Student: The target is a transcriptional regulator from Pseudomonadota, possibly just one domain of it: MQIKPIRTVADNEAALKRIEQLFDAEPNTLEGDELEVLLTLVSAFEDAHFPIEAPDPIAAIQFRMEQ

The starting nanobody, numbered sequentially along its chain, is: QVQLVESGGGLVQAGGSLRLSCAASGRTSSIDAVGWFRQAQGKEREFVATILFSITFSYYTNSVKGRFTISRDDATNTVYLQMNSLKPEDTAIYYCAADSSKRYYGYSREEVYDYWGQGTQVTVSS

Folding the sequences together gives this model.
């Protein structure tokens, strides 16, 4: 399996499209492995490019509880 | 440790709209995805839609694409299913379900969801 980084919005959009195609993939298959990798990469991209700021401790606590 | 309560079901004419709500309480910070399933009389329960919490992504079964929209309100810990252009074939008990086990795949399948609501009836008349 070739790991391919997500560096741009266009890369991320392509990854989301592939995720949709693979959404029903079975566990322990090549397709399921690809889906898992893509979800991880998109999550990392979104965290880096669309972070949620938490300007006070109470909001930060509530945000952590969602994770 | 997570409780889910559905609301918003009812009777509606074909072509109409309803919005279902799935309100979560308890340890809601552990939720990774919320899905909607439905069961028509005499049929097996089937997948409708899911929204992932780890990324901005929602997925729909083909029969509801373009008509249903799943969304999330983090402030109220509520997931919505907006159902437009309803058809009699959409008549079913609708269930929301939540995964808190950090699954990566399988969210179209019932067995990956840890918590389930009691269901709400949607009836679409012709």
């Amino acid at each position: 399996m070739q790991i391919k980084p997500i560096r741009t919005v266009a890369d991320n959009e392509a990854a989301l499209k592939r995720i949709e195609q693979l959404f029903d993939a079975e566990p322990n298959t090549l397709e399921g492995d690809e889906l898992e990798v893509l979800l991880t990469l998109v999550s990392a991209f979104e965290d880096a490019h669309f972070p949620i700021e938490a300007p006070d401790p109470i909001a930060a606590i509530q945000f952590r509880m969602e994770q | 440790q997570v409780q889910l309560v559905e609301s918003g079901g009812g009777l509606v004419q074909a072509g109409g709209s309803l919005r279902l709500s799935c309100a979560a309480s308890g340890r809601t910070s552990s939720i990774d995805a919320v899905g909607w399933f439905r069961q028509a009389q005499g049929k097996e329960r089937e997948f409708v839609a899911t929204i992932l919490f780890s990324i901005t992504f929602s997925y729909y079964t083909n029969s509801v694409k373009g008509r249903f929209t799943i969304s999330r309100d983090d402030a109220t810990n509520t997931v919505y299913l907006q159902m437009n252009s309803l058809k009699p074939e959409d008549t079913a008990i609708y269930y929301c379900a939540a995964d808190s086990s950090k699954r990566y795949y399988g969210y179209s399948r019932e067995e990956v969801y840890d918590y389930w609501g009691q269901g709400t009836q949607v009836t679409v008349s012709s």

Tutor: All structures and binding effects here are model predictions, so experiments might show something different.

Student: Where does the nanobody substitution Y59M stand relative to the starting design?

Tutor: Behind it in predicted binding. In CDR2, Y59 lies against the target's E20 and F23. Methionine reaches both, but a flexible chain probably fits there less well than a flat aromatic ring. The starting design remains the current lead.

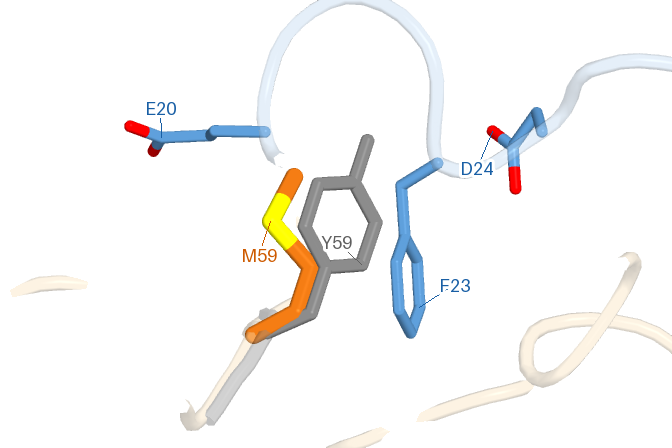
Y59M near target E20, F23 and D24, with the old side chain gray, the new one orange and the target's residues blue. These views use one predicted model apiece and draw its polar contacts as dashes; only those that persist from model to model count as bonds in the text.

Student: Would you expect Y59R with K102V to help engage the target?

Tutor: No, the pair is predicted to hinder engagement. R59 still touches target F23 and adds a salt bridge and a hydrogen bond to E20, the latter to its backbone. CDR3 position 102 makes no lasting contact either way. The new bonds may not repay the lost ring, though either substitution could be responsible.

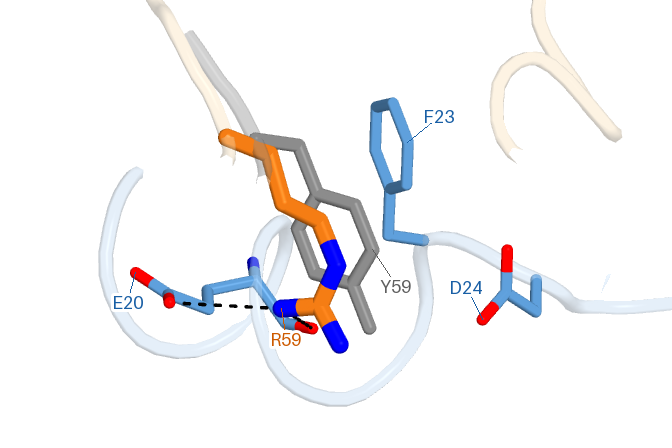
Y59R near target E20, F23 and D24.

Student: Is S29T with I55L predicted to strengthen or weaken binding?

Tutor: To weaken it. CDR1 position 29 stays off the target. In CDR2, I55 rests on the target helix at L39, V42 and S43, and leucine loses S43. Isoleucine's shape may fit better, but that is uncertain in a double mutant that also gains contacts through nanobody Y59, Y104 and Y105.

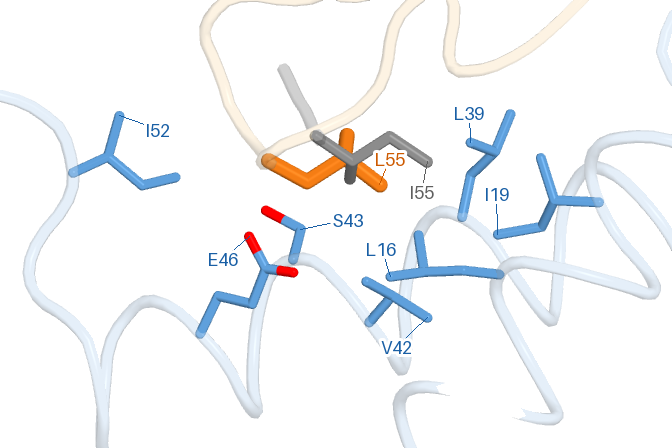
I55L with target residues including L39, V42 and S43.

Student: Would S108T be worth keeping?

Tutor: Not especially; predicted binding barely changes, so S108 stays. Both hydroxyls at this CDR3 position hydrogen-bond to target D24. Threonine adds packing against F23 and D24, but nanobody S54 loses its backbone hydrogen bond to target S43, which may offset that.

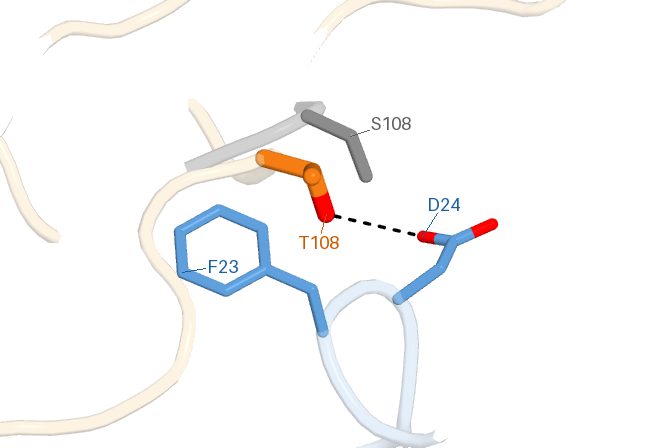
S108T beside target F23 and D24.

Student: What is the expected affinity change for S54I?

Tutor: An increase, and this mutant becomes the current lead. CDR2 position 54 keeps its backbone hydrogen bond to target S43. Elsewhere, nanobody Y59 gains contact with target D24, while F57 loses L16. These shifts don't clearly explain the gain; isoleucine may help shape the loop.

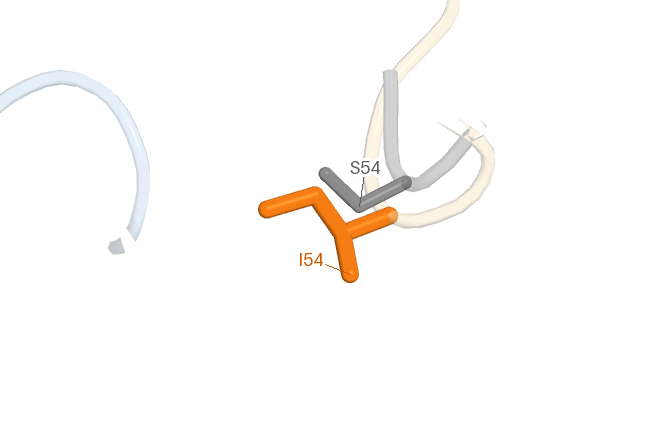
S54I, with no target residue close enough to be drawn.

Student: How does Y105L with V112F compare with the current lead?

Tutor: About level in predicted binding, so neither is kept. In CDR3, Y105 touches target P27, while leucine also reaches G32 and L35. F112 grazes P27, where valine had no steady contact. The wider contact brings no net benefit in this pairing.

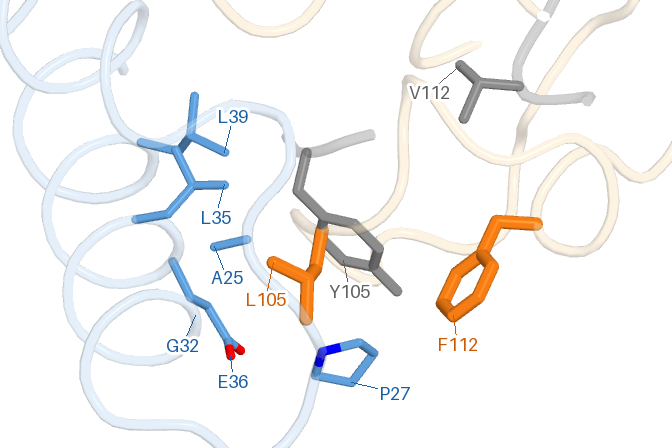
Y105L and V112F with target residues including P27, G32 and L35.

Student: Should Y107W help the nanobody engage?

Tutor: Yes, it is predicted to help, and it joins I54 in the current lead. In CDR3, Y107 contacts target F23, whereas tryptophan spans F23 and L39. Covering more of this hydrophobic surface plausibly outweighs the contacts lost between nanobody Y59 and target D24, and between nanobody Y104 and target L39.

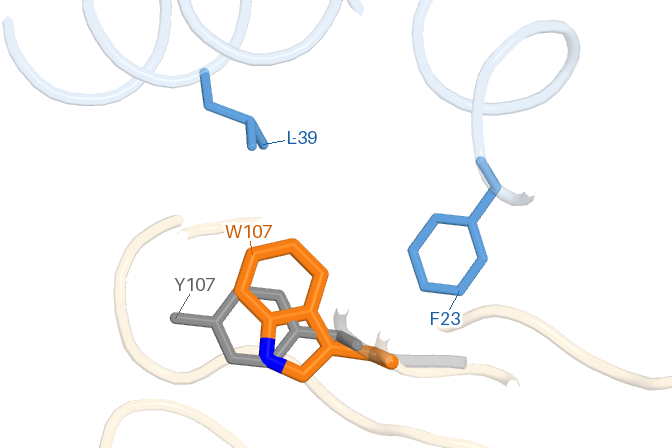
Y107W beside target F23 and L39.

Student: Does Y59E strengthen or weaken binding?

Tutor: It is predicted to weaken it, and is dropped. Glutamate still meets target E20 and F23, but it removes the ring and sets a negative charge beside E20. Both probably cost more than is gained from a new hydrogen bond between nanobody R109 and the target's D24 backbone.

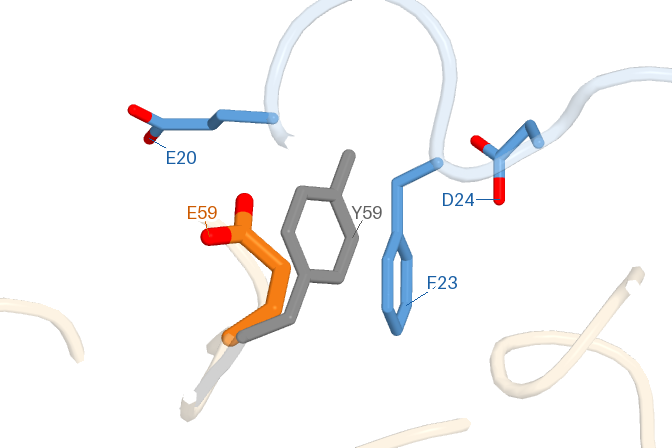
Y59E near target E20, F23 and D24.

Student: If I54D were adopted, would it be worth keeping?

Tutor: No, modelled binding declines. The backbone hydrogen bond to target S43 disappears, D54 only brushes S43 and E46, and nanobody L52 loses contact with target F23. A carboxylate near this acidic surface may unsettle CDR2.

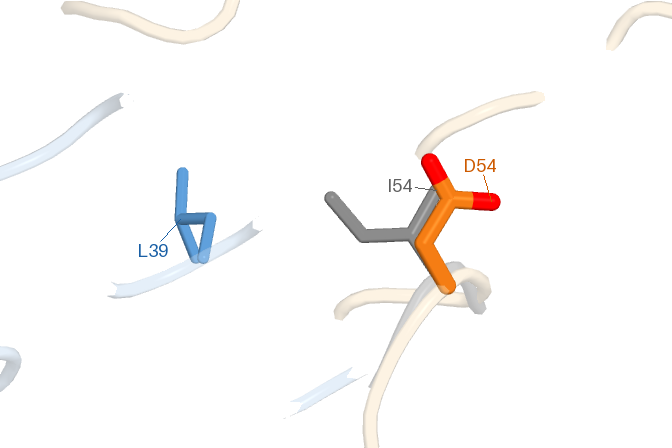
I54D near target L39.

Student: What affinity change is expected from Y59R with R103D?

Tutor: A decrease. This time R59 touches only target F23, so its earlier salt bridge to E20 is not dependable. In CDR3, R103 lightly touches target E36, and aspartate loses that contact. Losing the ring and adding negative charge could each contribute.

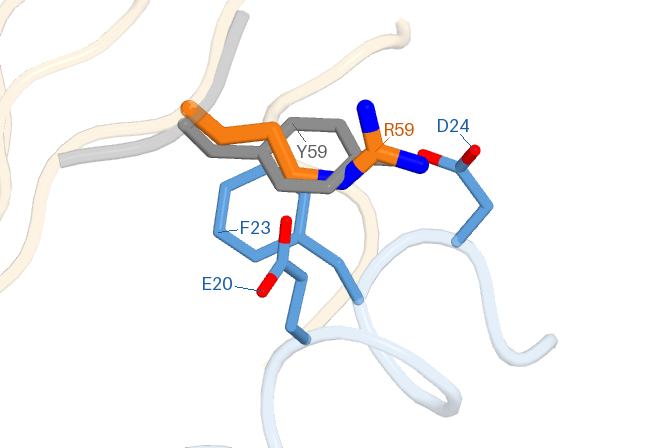
Y59R near target E20, F23 and D24.

Student: Where does F57Y stand against the current lead?

Tutor: Behind it, by prediction. Either ring at this CDR2 position sits against target I19, E20 and F23, and the mutant even gains a hydrogen bond from nanobody R109 to the target's D24 backbone. The contacts don't explain the decline; perhaps the hydroxyl is awkward in this largely nonpolar spot.

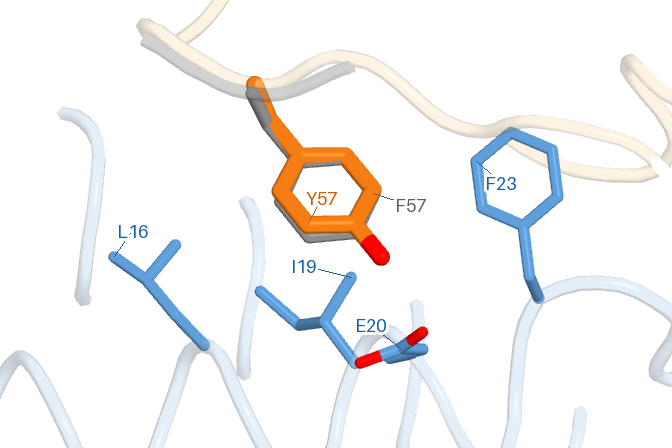
F57Y with target L16, I19, E20 and F23.

Student: Would you expect F57L to help?

Tutor: No, it is expected to hinder engagement. Leucine keeps target E20 and F23 but no longer reaches I19. Taken with the tyrosine result, this suggests that the site suits a full ring without a polar tip.

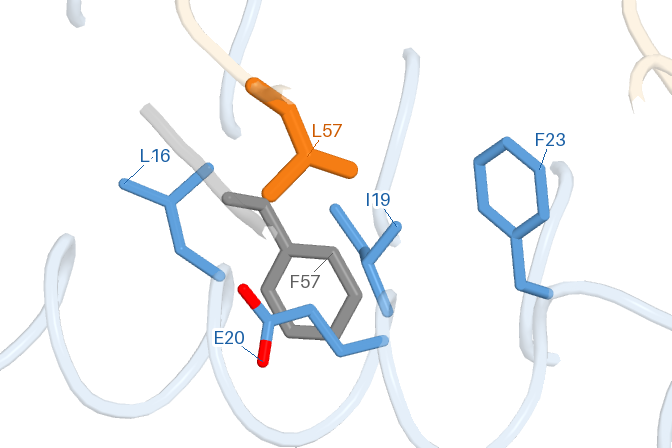
F57L with target L16, I19, E20 and F23.

Student: Is F57Y with R109K predicted to strengthen or weaken binding?

Tutor: To weaken it. Y57 retains phenylalanine's contacts, and lysine at CDR3 position 109 preserves arginine's salt bridge to target E26. Since F57Y alone is already unfavorable, this says little about lysine, except that it doesn't rescue the mutant.

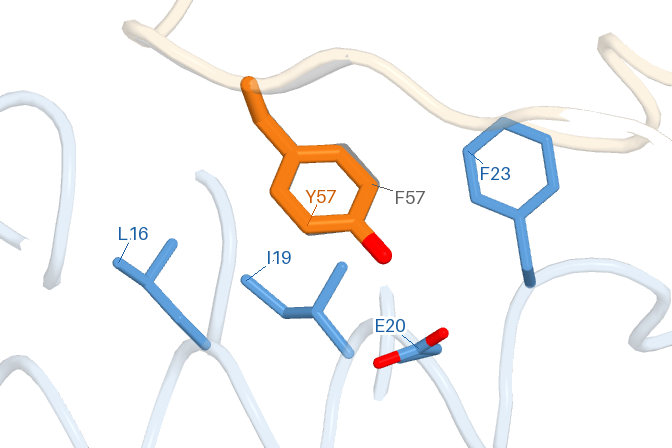
F57Y with target L16, I19, E20 and F23, the old binder laid onto the new pose.

Student: Would I54T with Y105H be worth keeping?

Tutor: No, predicted binding falls. Like aspartate, T54 loses the backbone hydrogen bond to target S43 and only skims S43 and E46. H105 keeps tyrosine's contact with target P27. The lost bond is a plausible cause, but histidine may share the blame.

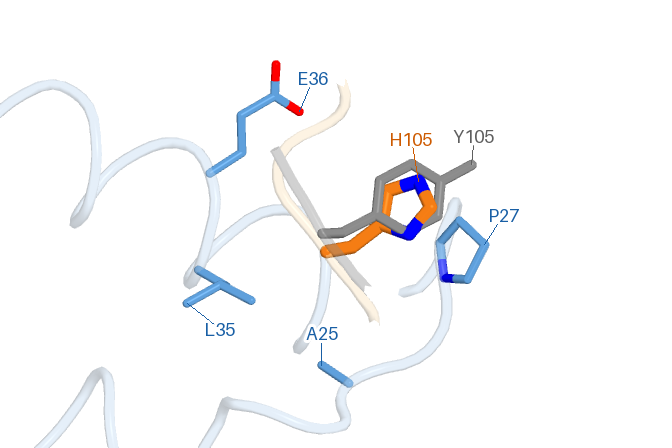
Y105H with target A25, P27, L35 and E36.

Student: What is the expected affinity change for I55T with R109N?

Tutor: A large decrease, so the current lead stands. Before the change, I55 covers target L39, V42 and S43, and R109 pairs with target E26. The mutant has no reliably placed complex, so its contacts can't be read. Removing a hydrophobic anchor and a charge pair together may be too much.

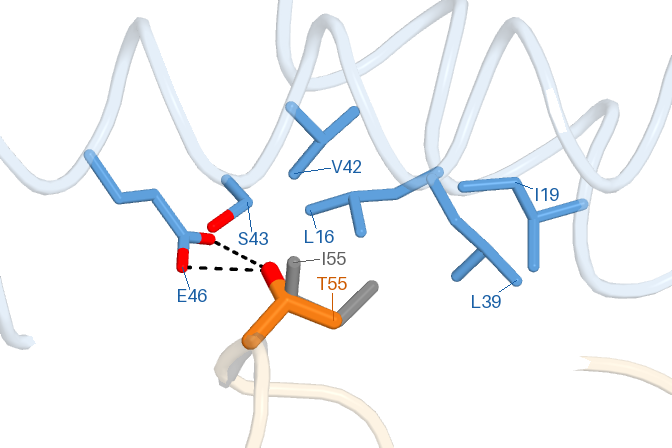
I55T with target residues including L39, V42 and S43.

Student: Where does Y104R with Y105L stand relative to the current lead?

Tutor: Ahead in predicted binding, and both are carried forward. In CDR3, Y104 only grazes target E36 and L39, whereas arginine hydrogen-bonds to T40 and brings positive charge to an acidic target. L105 extends tyrosine's P27 contact to E26, G32 and E36. Nanobody R109 also gains hydrogen bonds to the target backbone at D24 and A25. Y105L appeared earlier with a different partner and lead, so neither substitution can take sole credit.

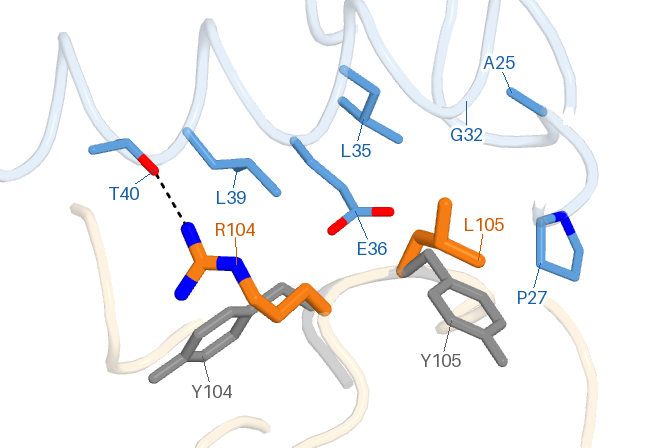
Y104R and Y105L with target residues including P27, G32, E36 and T40.

Student: Would you expect L105E to help engagement?

Tutor: No, it is predicted to hinder it severely, and L105 stays. Of leucine's contacts with target E26, P27, G32 and E36, glutamate retains only P27. The two target glutamates probably repel it, while leucine can lie along their nonpolar stems.

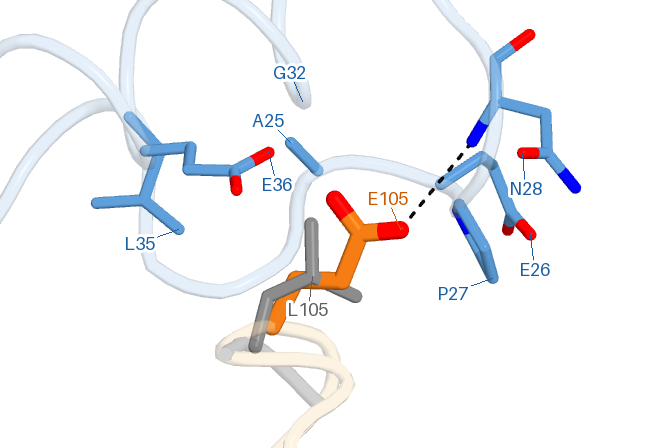
L105E with target residues including E26, P27, G32 and E36.

Student: Does Y59G with R104Q strengthen or weaken binding?

Tutor: It is predicted to weaken it greatly. Glycine gives up the packing on target E20 and F23, and glutamine loses the hydrogen bond to T40. Nanobody R109 also loses its bonds to the target's D24 and A25 backbone, though L105 gains L35. With both CDR2 and CDR3 losing contacts, the cost can't be assigned to one substitution.

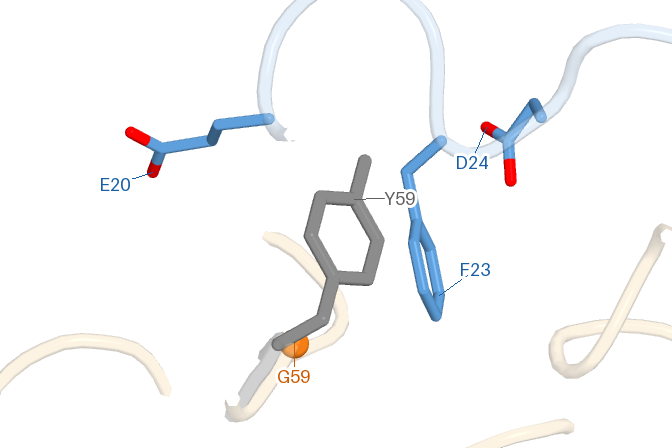
Y59G near target E20, F23 and D24.

Student: Which design is best overall?

Tutor: The one carrying S54I, Y104R, Y105L and Y107W. It is predicted to bind far better than the start, with a confidently modelled interface. Its sequence is: QVQLVESGGGLVQAGGSLRLSCAASGRTSSIDAVGWFRQAQGKEREFVATILFIITFSYYTNSVKGRFTISRDDATNTVYLQMNSLKPEDTAIYYCAADSSKRRLGWSREEVYDYWGQGTQVTVSS

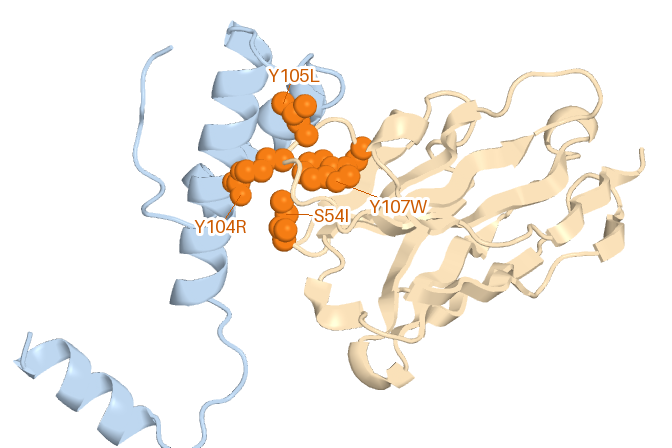
The final complex, with the target pale blue, the binder pale orange and side chains that differ from the start as orange spheres.

Student: What does this target want from a binder?

Tutor: The predictions favor hydrophobic cover for its helices, bordered by hydrogen bonds. Target F23 is the hub, contacted by nanobody T50, L52, F57, Y59, W107 and S108. The preferred side chains there are phenylalanine at 57, tyrosine at 59 and tryptophan at 107, which also reaches target L39. Isoleucine suits 54 and 55, both of which lie against L39 in the final model, and leucine suits 105, beside target P27 and G32.

Around that core, nanobody T56 hydrogen-bonds to target E46, though it was never varied. Serine or threonine at 108 supplies a hydroxyl for target D24. Arginines at 104 and 109 bond to target T40 and the D24 and A25 backbone, although neither was changed alone.

The predictions argue against acidic side chains at 54, 59 and 105, against giving up the rings at 57 and 59, and against a hydroxyl on 57. Positive charge is no general remedy on this acidic surface, since both mutants with arginine at 59 fall behind in predicted binding.